The target was a bacterial STAS-like domain-containing protein.

Target sequence: MTQSRVSVAKDFSKYPAGRFIADGPASGEEFRERFLLPALRNNNSLIIELDGTRGYGSSFLEEAFGGAVREGFGPDFVRESIELVTDDESLKEEIYDYIDHGANPE

Starting antibody Fv, numbered sequentially along each chain: VH: QITLKESGPTLVKPTQTLTLTCTVSGFSIAKHEVHWIRQPPGKALEWLGVILVTGGALYNAAFMSRLTITKDNSKNQVVLTMNNMDPVDTATYYCARLDLDDDAEVYWGQGTLVTVSS VL: DIQMTQSPSSLSASVGDRVTITCKASQDVDKYLAWYQQKPGKAPKLLIYDASSRYTGVPDRFSGSGYGTDFTFTISSLQPEDIATYFCQQDNSLPWTFGQGTKLEIK

Computed backbone of the complex, before any changes:
Amino acid sequence: MTQSRVSVAKDFSKYPAGRFIADGPASGEEFRERFLLPALRNNNSLIIELDGTRGYGSSFLEEAFGGAVREGFGPDFVRESIELVTDDESLKEEIYDYIDHGANPE
Amino acid sequence: QITLKESGPTLVKPTQTLTLTCTVSGFSIAKHEVHWIRQPPGKALEWLGVILVTGGALYNAAFMSRLTITKDNSKNQVVLTMNNMDPVDTATYYCARLDLDDDAEVYWGQGTLVTVSS
Amino acid sequence: DIQMTQSPSSLSASVGDRVTITCKASQDVDKYLAWYQQKPGKAPKLLIYDASSRYTGVPDRFSGSGYGTDFTFTISSLQPEDIATYFCQQDNSLPWTFGQGTKLEIK
């Protein structure tokens, strides 16, 4: 399993916002399509650095991570394929919750 | 040595379209964002927008209807296009790499004065 | 948009004086506040980022402090080469916004 690394702030945007590509640049859908799905499809591990942004909206996170489950990847596979790097443990828990509930978002 | 250099016309007429090119050396625009910022004579700087590493652009809403920022990673160039120029758009235009967090790295172009006059 | 209001708009001081400039944001910008020096005909030069972090190569006499909406920039001992306009910038939210500047003169 090849491991790659992405920084949301440096490789994507310091201002991630919105759910879908139609909402504008730097959406949760765009992050999923550019970084997360390629890793999942190739059975690669992805380290995701989350610090350095000006925050994350729930729609962004849910679409990026919960949306990966809706693309047909099991929640356990998604969890095992990523490593979340942040000083904010509540952010990690929020993302894991979106993955676990991706098929049935609340 | 990192440099950014703005090039393009220095005089445009009202209603014309301005095109400026930022030529970057010493780092890859495939890996770093580039901002466009202008300064009217004697006034505060105005942020126009940024071209993201992904190729998407974010714009200041005040200019969004007439502003386009694009890039060509193979040429290491960023292009600003601004339609329907007006005398109030007279300003020095800068492209810049402004990584203001962590171990900050900041590089400004020298700027180019664009005068909009009949 | 977040407005950045600087005070004073201009000031005159002697070599060796302590100079203080303030910047107030219309909304909370956390620590995401930078200070620049600009001389006529030149691009801005970054002095301070993240409210209080000194940029590489910037002399120790330049400092910044603050959080949220109220920020202070200080030159501890004014030097002749410090004649310039100084301005703040928030990078918390897009669009980035800048103060109108403080013109510093040596008397």

All structures and effects on binding described here were computed, not measured.

Trial 1 changed heavy Leu52 to Gly in CDR-H2 and, in CDR-L3, light Asp91 to Ser, Asn92 to Ile and Ser93 to Ala. Light Asp91 had formed a salt bridge with target Arg54 and backbone hydrogen bonds with target Tyr15 and Arg54, while the others had only grazed the target. The variant was predicted to bind worse, and no reliable pose emerged. Losing the salt bridge was a plausible cause, though the edits could not be separated. The starting design remained the parent sequence, the best so far and the basis for further edits.

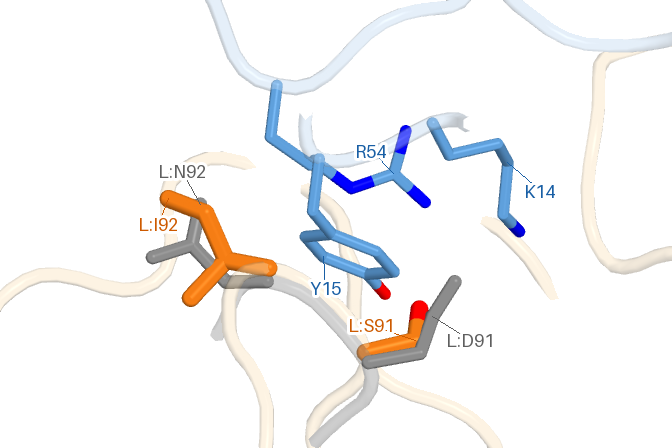
Light Asp91 to Ser and Asn92 to Ile are laid onto the parent's pose near target Lys14, Tyr15 and Arg54, with old side chains gray, new ones orange and target residues blue. These views use one predicted model apiece and draw its polar contacts as dashes; some don't hold up in repeat predictions, and the text doesn't count them.

Trial 2 changed heavy Glu33 to Tyr in CDR-H1, where the glutamate had brushed target Ala9, Ser13 and Lys14. Predicted binding was worse. The complex could not be modelled with confidence, but an acid may have suited the nearby lysine better than a bulky ring did.

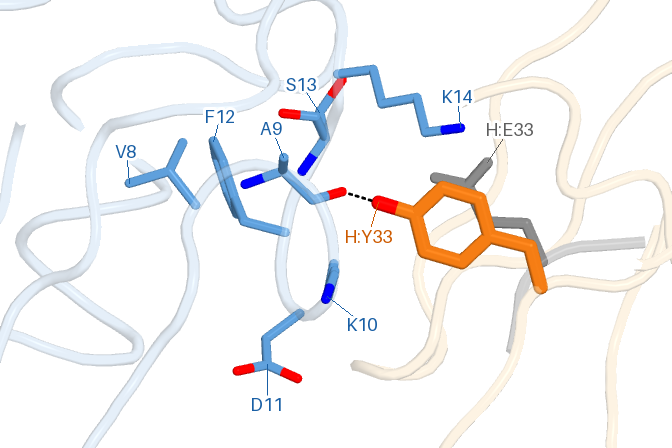
Heavy Glu33 to Tyr is shown beside target residues Val8 through Lys14.

In trial 3, light Asp91 to Gly and Asn92 to Gly replaced the acid paired with target Arg54 and its loosely contacting neighbor. This design was predicted to bind far worse and had no dependable pose. Besides removing the charge, adjacent glycines may have made CDR-L3 too flexible to hold its backbone hydrogen bonds.

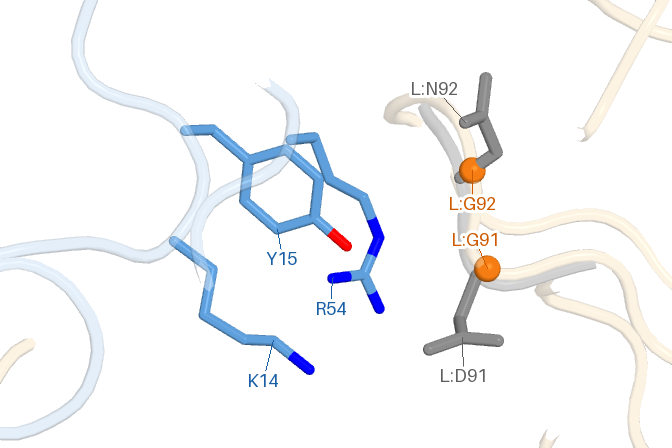
Light Asp91 to Gly and Asn92 to Gly are laid onto the parent's pose near target Lys14, Tyr15 and Arg54.

Trial 4 combined light Tyr32 to Glu in CDR-L1 with light Ser93 to Ile. The tyrosine had rested against target Arg54, and the serine had skimmed target Tyr15. The pair was predicted to bind far worse, with its placement uncertain. An aromatic ring offers arginine a broad face to lie against, which an opposite charge may not have replaced.

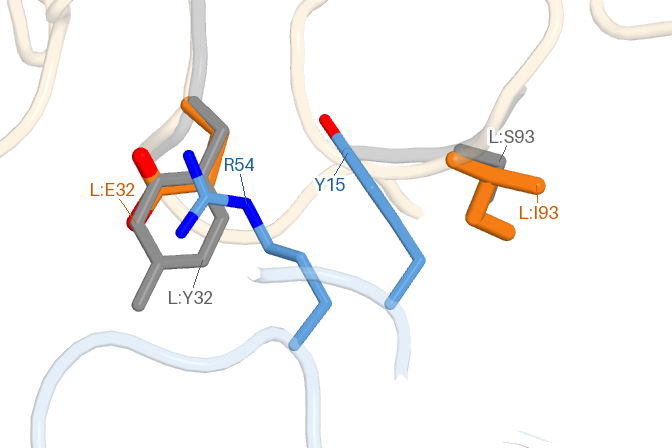
Light Tyr32 to Glu and Ser93 to Ile are laid onto the parent's pose near target Tyr15 and Arg54.

Trial 5 changed heavy Leu100 to Gln at a CDR-H3 position that had just reached target Lys14. The variant was predicted to bind better and became the parent sequence. The glutamine made only faint contact with target Lys14 and Arg54, while heavy Leu52 now packed against target Ser13. A polar side chain may have sat more comfortably near those charges, although no strong new bond explained the gain.

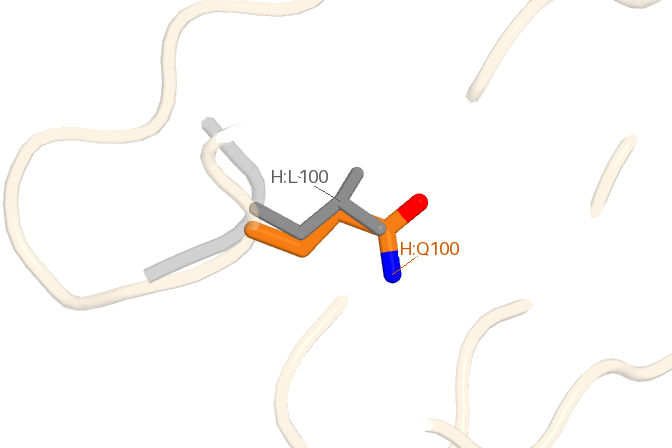
Heavy Leu100 to Gln is shown with no target residue close enough to be drawn.

Trial 6 made the edit light Ser93 to Lys, where the serine had lightly touched target Tyr15. The result was predicted to bind worse. The lysine found no steady partner, though heavy Asp101 gained a salt bridge with target Arg54. These contacts did not explain the decline.

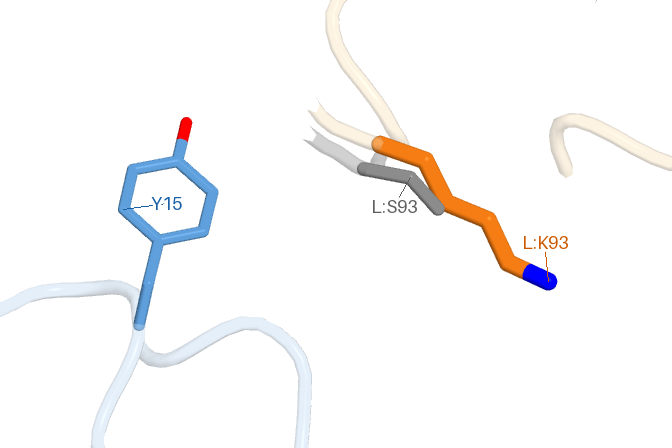
Light Ser93 to Lys is shown beside target Tyr15.

Trial 7 paired heavy Val53 to Ile with light Tyr32 to Glu, replacing residues that had packed against target Asp11 and Arg54, respectively. Binding was predicted to be far worse, and the pose was unresolved. Both designs carrying light Glu32 had now fared similarly, which cast suspicion on that edit without isolating it.

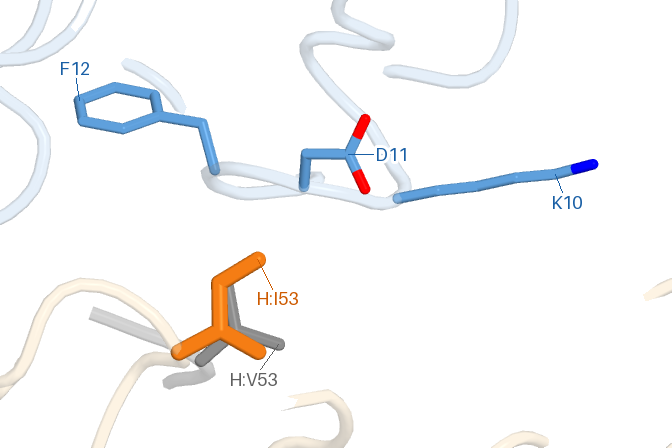
Heavy Val53 to Ile is shown with target Lys10, Asp11 and Phe12.

Trial 8 changed heavy Thr54 to Val and Gly56 to Leu in CDR-H2. The threonine had packed against target Phe12 and Arg34, with a backbone hydrogen bond to the latter, and the glycine had grazed target Pro25. This variant was predicted to bind worse. The pose shifted, putting heavy Val54 against target Asp11 and Phe35 while heavy Leu56 took over target Phe12 and Arg34. Several other contacts were rearranged, and heavy Val53 lost its packing with target Asp11. The added bulk may have pushed the loop out of a better fit.

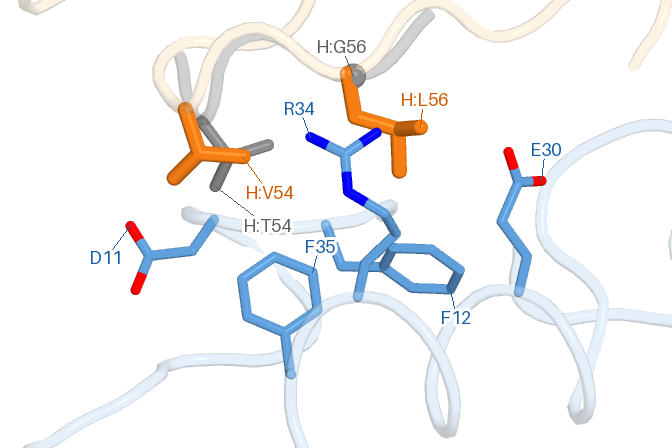
Heavy Thr54 to Val and Gly56 to Leu are shown near target Asp11, Phe12, Glu30, Arg34 and Phe35, with the old binder laid onto the new pose.

Trial 9 introduced heavy Glu33 to Ala, Leu52 to Phe, Thr54 to Asp and Asp101 to Gln. In that order, the old residues had brushed the target around Ser13, packed against target Ser13, engaged target Phe12 and Arg34, and formed a salt bridge with target Lys14. The combination was predicted to bind far worse and gave no trustworthy structure. Removing two acids near target Lys14 may have contributed, as may crowding in CDR-H2.

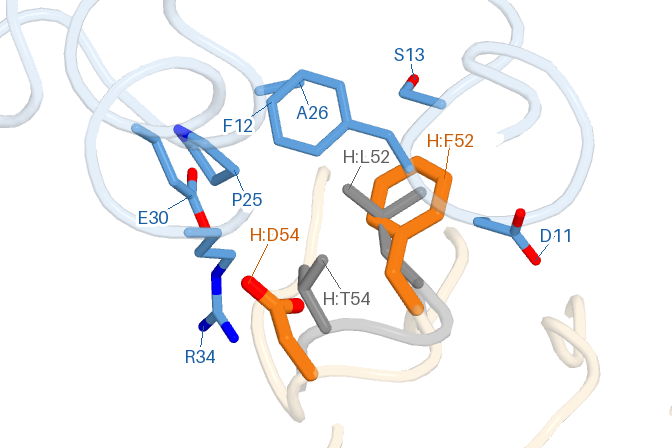
Heavy Thr54 to Asp and Leu52 to Phe are laid onto the parent's pose near target residues including Phe12, Ser13, Pro25 and Arg34.

Trial 10 changed only heavy Leu52 to Glu, where the leucine had lain against target Ser13. Predicted binding was far worse, and the antibody could not be placed reliably. In this parent sequence, a charge near target Phe12 and Pro25 may have given up water without enough compensation.

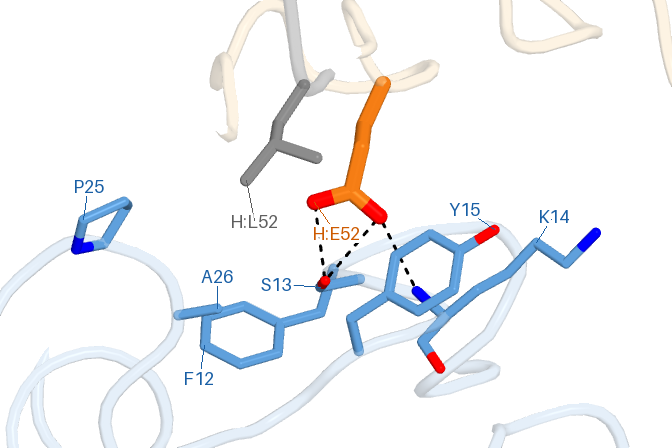
Heavy Leu52 to Glu is shown with target Phe12, Ser13, Lys14, Tyr15, Pro25 and Ala26.

Trial 11 combined heavy Leu52 to Ile with light Tyr32 to Gly, Asp91 to Asn and Ser93 to Tyr. The leucine had packed against target Ser13, the tyrosine and aspartate had held target Arg54, and the serine had skimmed target Tyr15. The design was predicted to bind far worse. No clear pose was available, but depriving that arginine of both its ring and its counter-charge was a likely reason.

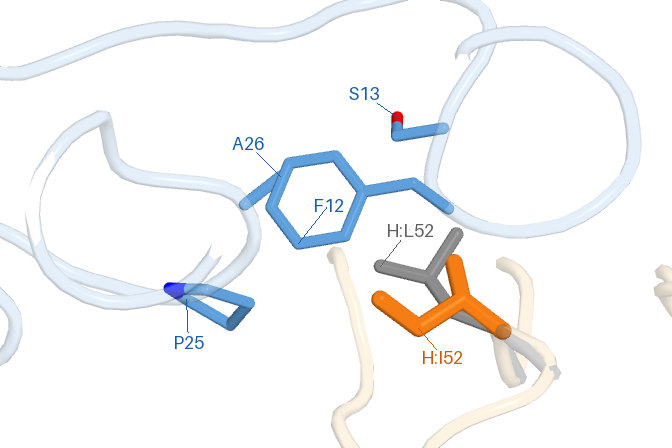
Heavy Leu52 to Ile is laid onto the parent's pose near target Phe12, Ser13, Pro25 and Ala26.

In trial 12, the edits were heavy Leu98 to Asp and light Leu94 to Gly. The former leucine had just reached target Lys14, and the latter had packed against target Tyr15. This pair was predicted to bind far worse, leaving the pose in doubt. Glycine may have left the target's ring unsupported, and an acid near a lysine need not have the geometry for a salt bridge.

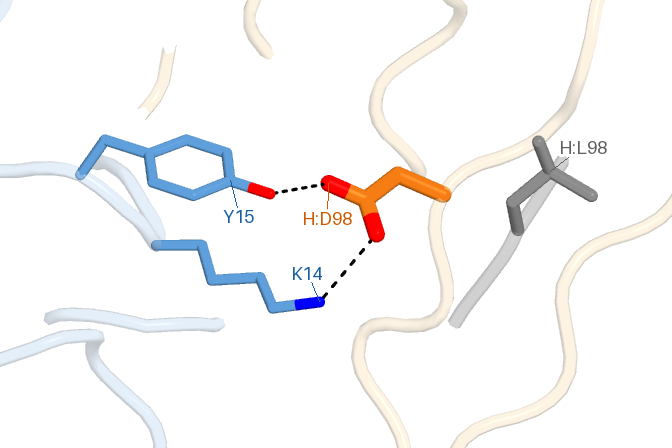
Heavy Leu98 to Asp is shown with target Lys14 and Tyr15.

Trial 13 changed heavy Leu58 to Lys in CDR-H2 and light Asn92 to Leu. The old leucine had rested on target Pro25, and the asparagine had brushed target Tyr15 and Arg54. The variant was predicted to bind far better and became the parent sequence. Heavy Lys58 kept the proline contact and added a hydrogen bond to the backbone of target Tyr15, while light Leu92 packed against target Arg54. Lysine can pack with its carbon chain and donate a hydrogen bond from its tip, which probably suited this site, but either edit could have supplied the gain.

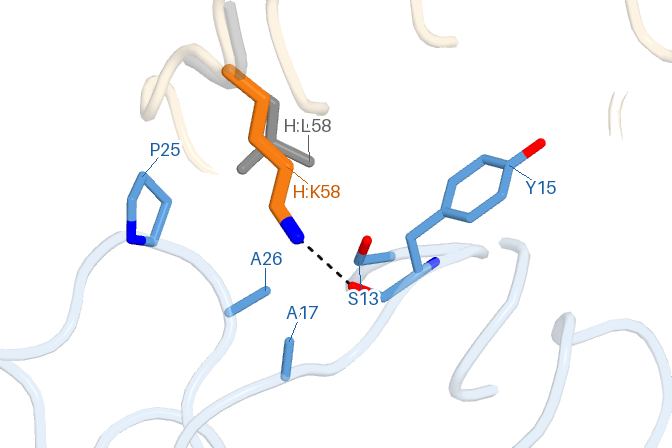
Heavy Leu58 to Lys is shown with target Ser13, Tyr15, Ala17, Pro25 and Ala26.

Trial 14 applied heavy Leu52 to Glu to the new parent sequence, in which the leucine had only grazed target Phe12, Ser13, Pro25 and Ala26. It was predicted to bind worse. The glutamate packed against target Ser13 and formed a hydrogen bond with it, perhaps too little here to repay partly burying a charge.

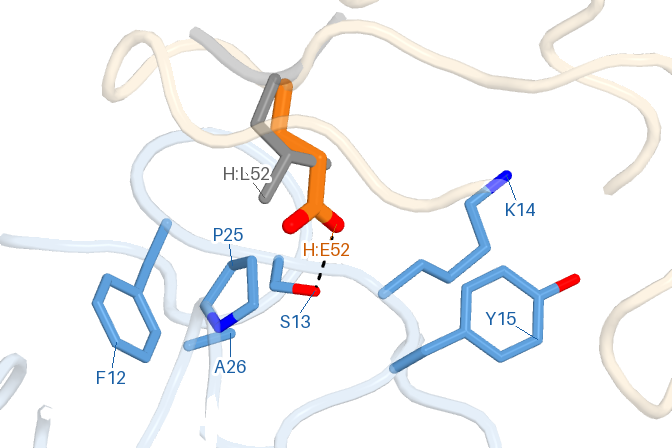
Heavy Leu52 to Glu is shown among target Phe12 through Tyr15, Pro25 and Ala26.

Trial 15 joined heavy Leu52 to Glu with heavy Glu105 to Asp. The leucine had made those same faint contacts, and the CDR-H3 glutamate had no lasting contact with the target. Binding was predicted to be far worse. Heavy Glu52 again bonded to target Ser13, and heavy Asp105 had no steady target partner. Comparison with trial 14 suggested an indirect cost from the shorter acid, possibly through loop shape.

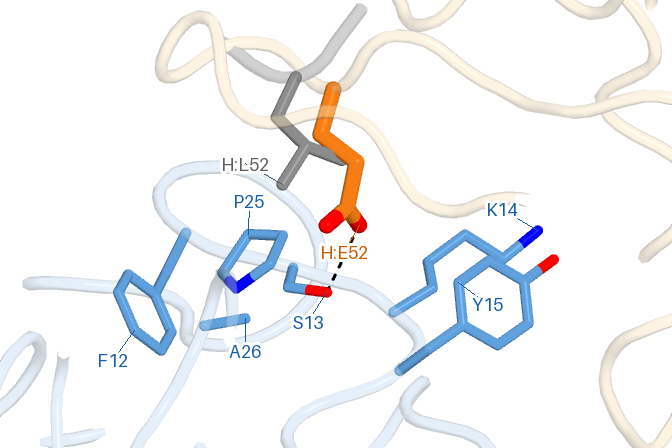
Heavy Leu52 to Glu is shown near target Phe12, Ser13, Lys14, Tyr15, Pro25 and Ala26.

Trial 16 combined heavy Leu52 to Glu and Gln100 to Leu with light Leu92 to Asn and Ser93 to Lys. Light Leu92 had packed against target Arg54, while the other three had touched the target only lightly. The design was predicted to bind better and became the parent sequence. Heavy Glu52 packed against and hydrogen-bonded to target Ser13, while light Lys93 and the restored heavy Leu100 and light Asn92 made only glancing contacts. The contacts did not explain the gain. Since heavy Glu52 and light Lys93 had each been unfavorable as single edits, their effects apparently depended on the surrounding sequence.

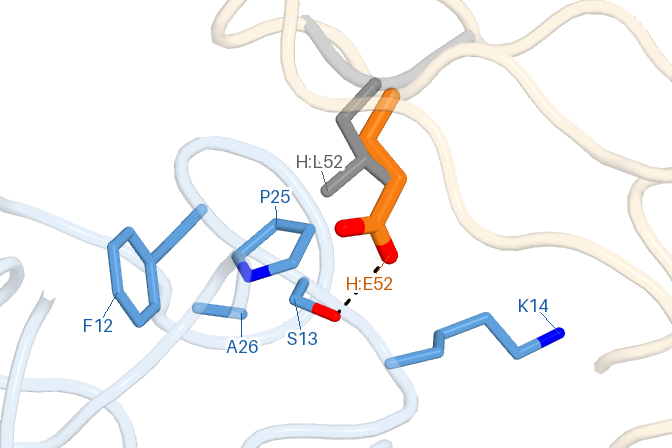
Heavy Leu52 to Glu is shown with target Phe12, Ser13, Lys14, Pro25 and Ala26.

The design from trial 16 was the best overall and was predicted to bind far better than the start, with a confidently modelled interface. Its net edits were heavy Leu52 to Glu, heavy Leu58 to Lys and light Ser93 to Lys.

Final sequence: VH: QITLKESGPTLVKPTQTLTLTCTVSGFSIAKHEVHWIRQPPGKALEWLGVIEVTGGAKYNAAFMSRLTITKDNSKNQVVLTMNNMDPVDTATYYCARLDLDDDAEVYWGQGTLVTVSS VL: DIQMTQSPSSLSASVGDRVTITCKASQDVDKYLAWYQQKPGKAPKLLIYDASSRYTGVPDRFSGSGYGTDFTFTISSLQPEDIATYFCQQDNKLPWTFGQGTKLEIK

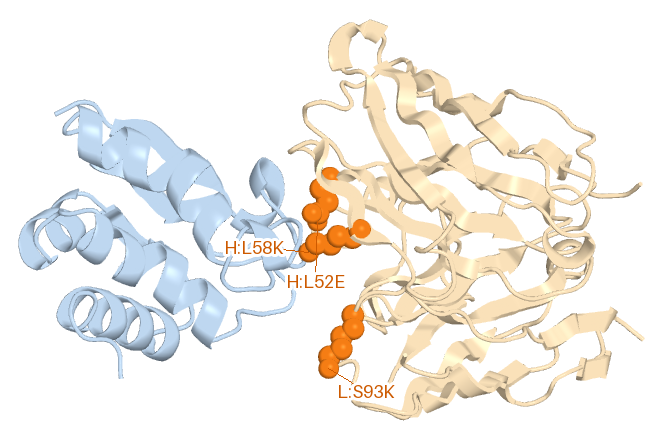
The whole final complex is shown with the target pale blue, the binder pale orange and side chains that differ from the start as orange spheres.

On the light chain, the predictions favored an aromatic ring at position 32 and an acid at 91 to hold target Arg54, with hydrophobic Leu94 and hydrogen-bonding Trp96 meeting target Tyr15, although that tryptophan was never varied. On the heavy chain, they favored compact Val53 and Thr54 against target Asp11, Phe12 and Arg34, and a long hydrogen-bond donor at 58 that reached both target Pro25 and the backbone of target Tyr15. Heavy Glu52, bonded to target Ser13, was favored only in one combination.

The predictions went against designs that stripped target Arg54 of its partners, put glycine into CDR-L3, added bulk at heavy 33 or 56, or shortened heavy Glu105. Much of that evidence came from grouped edits, so the predictions favored preserving the core contacts together and judging other edits afresh in each parent sequence.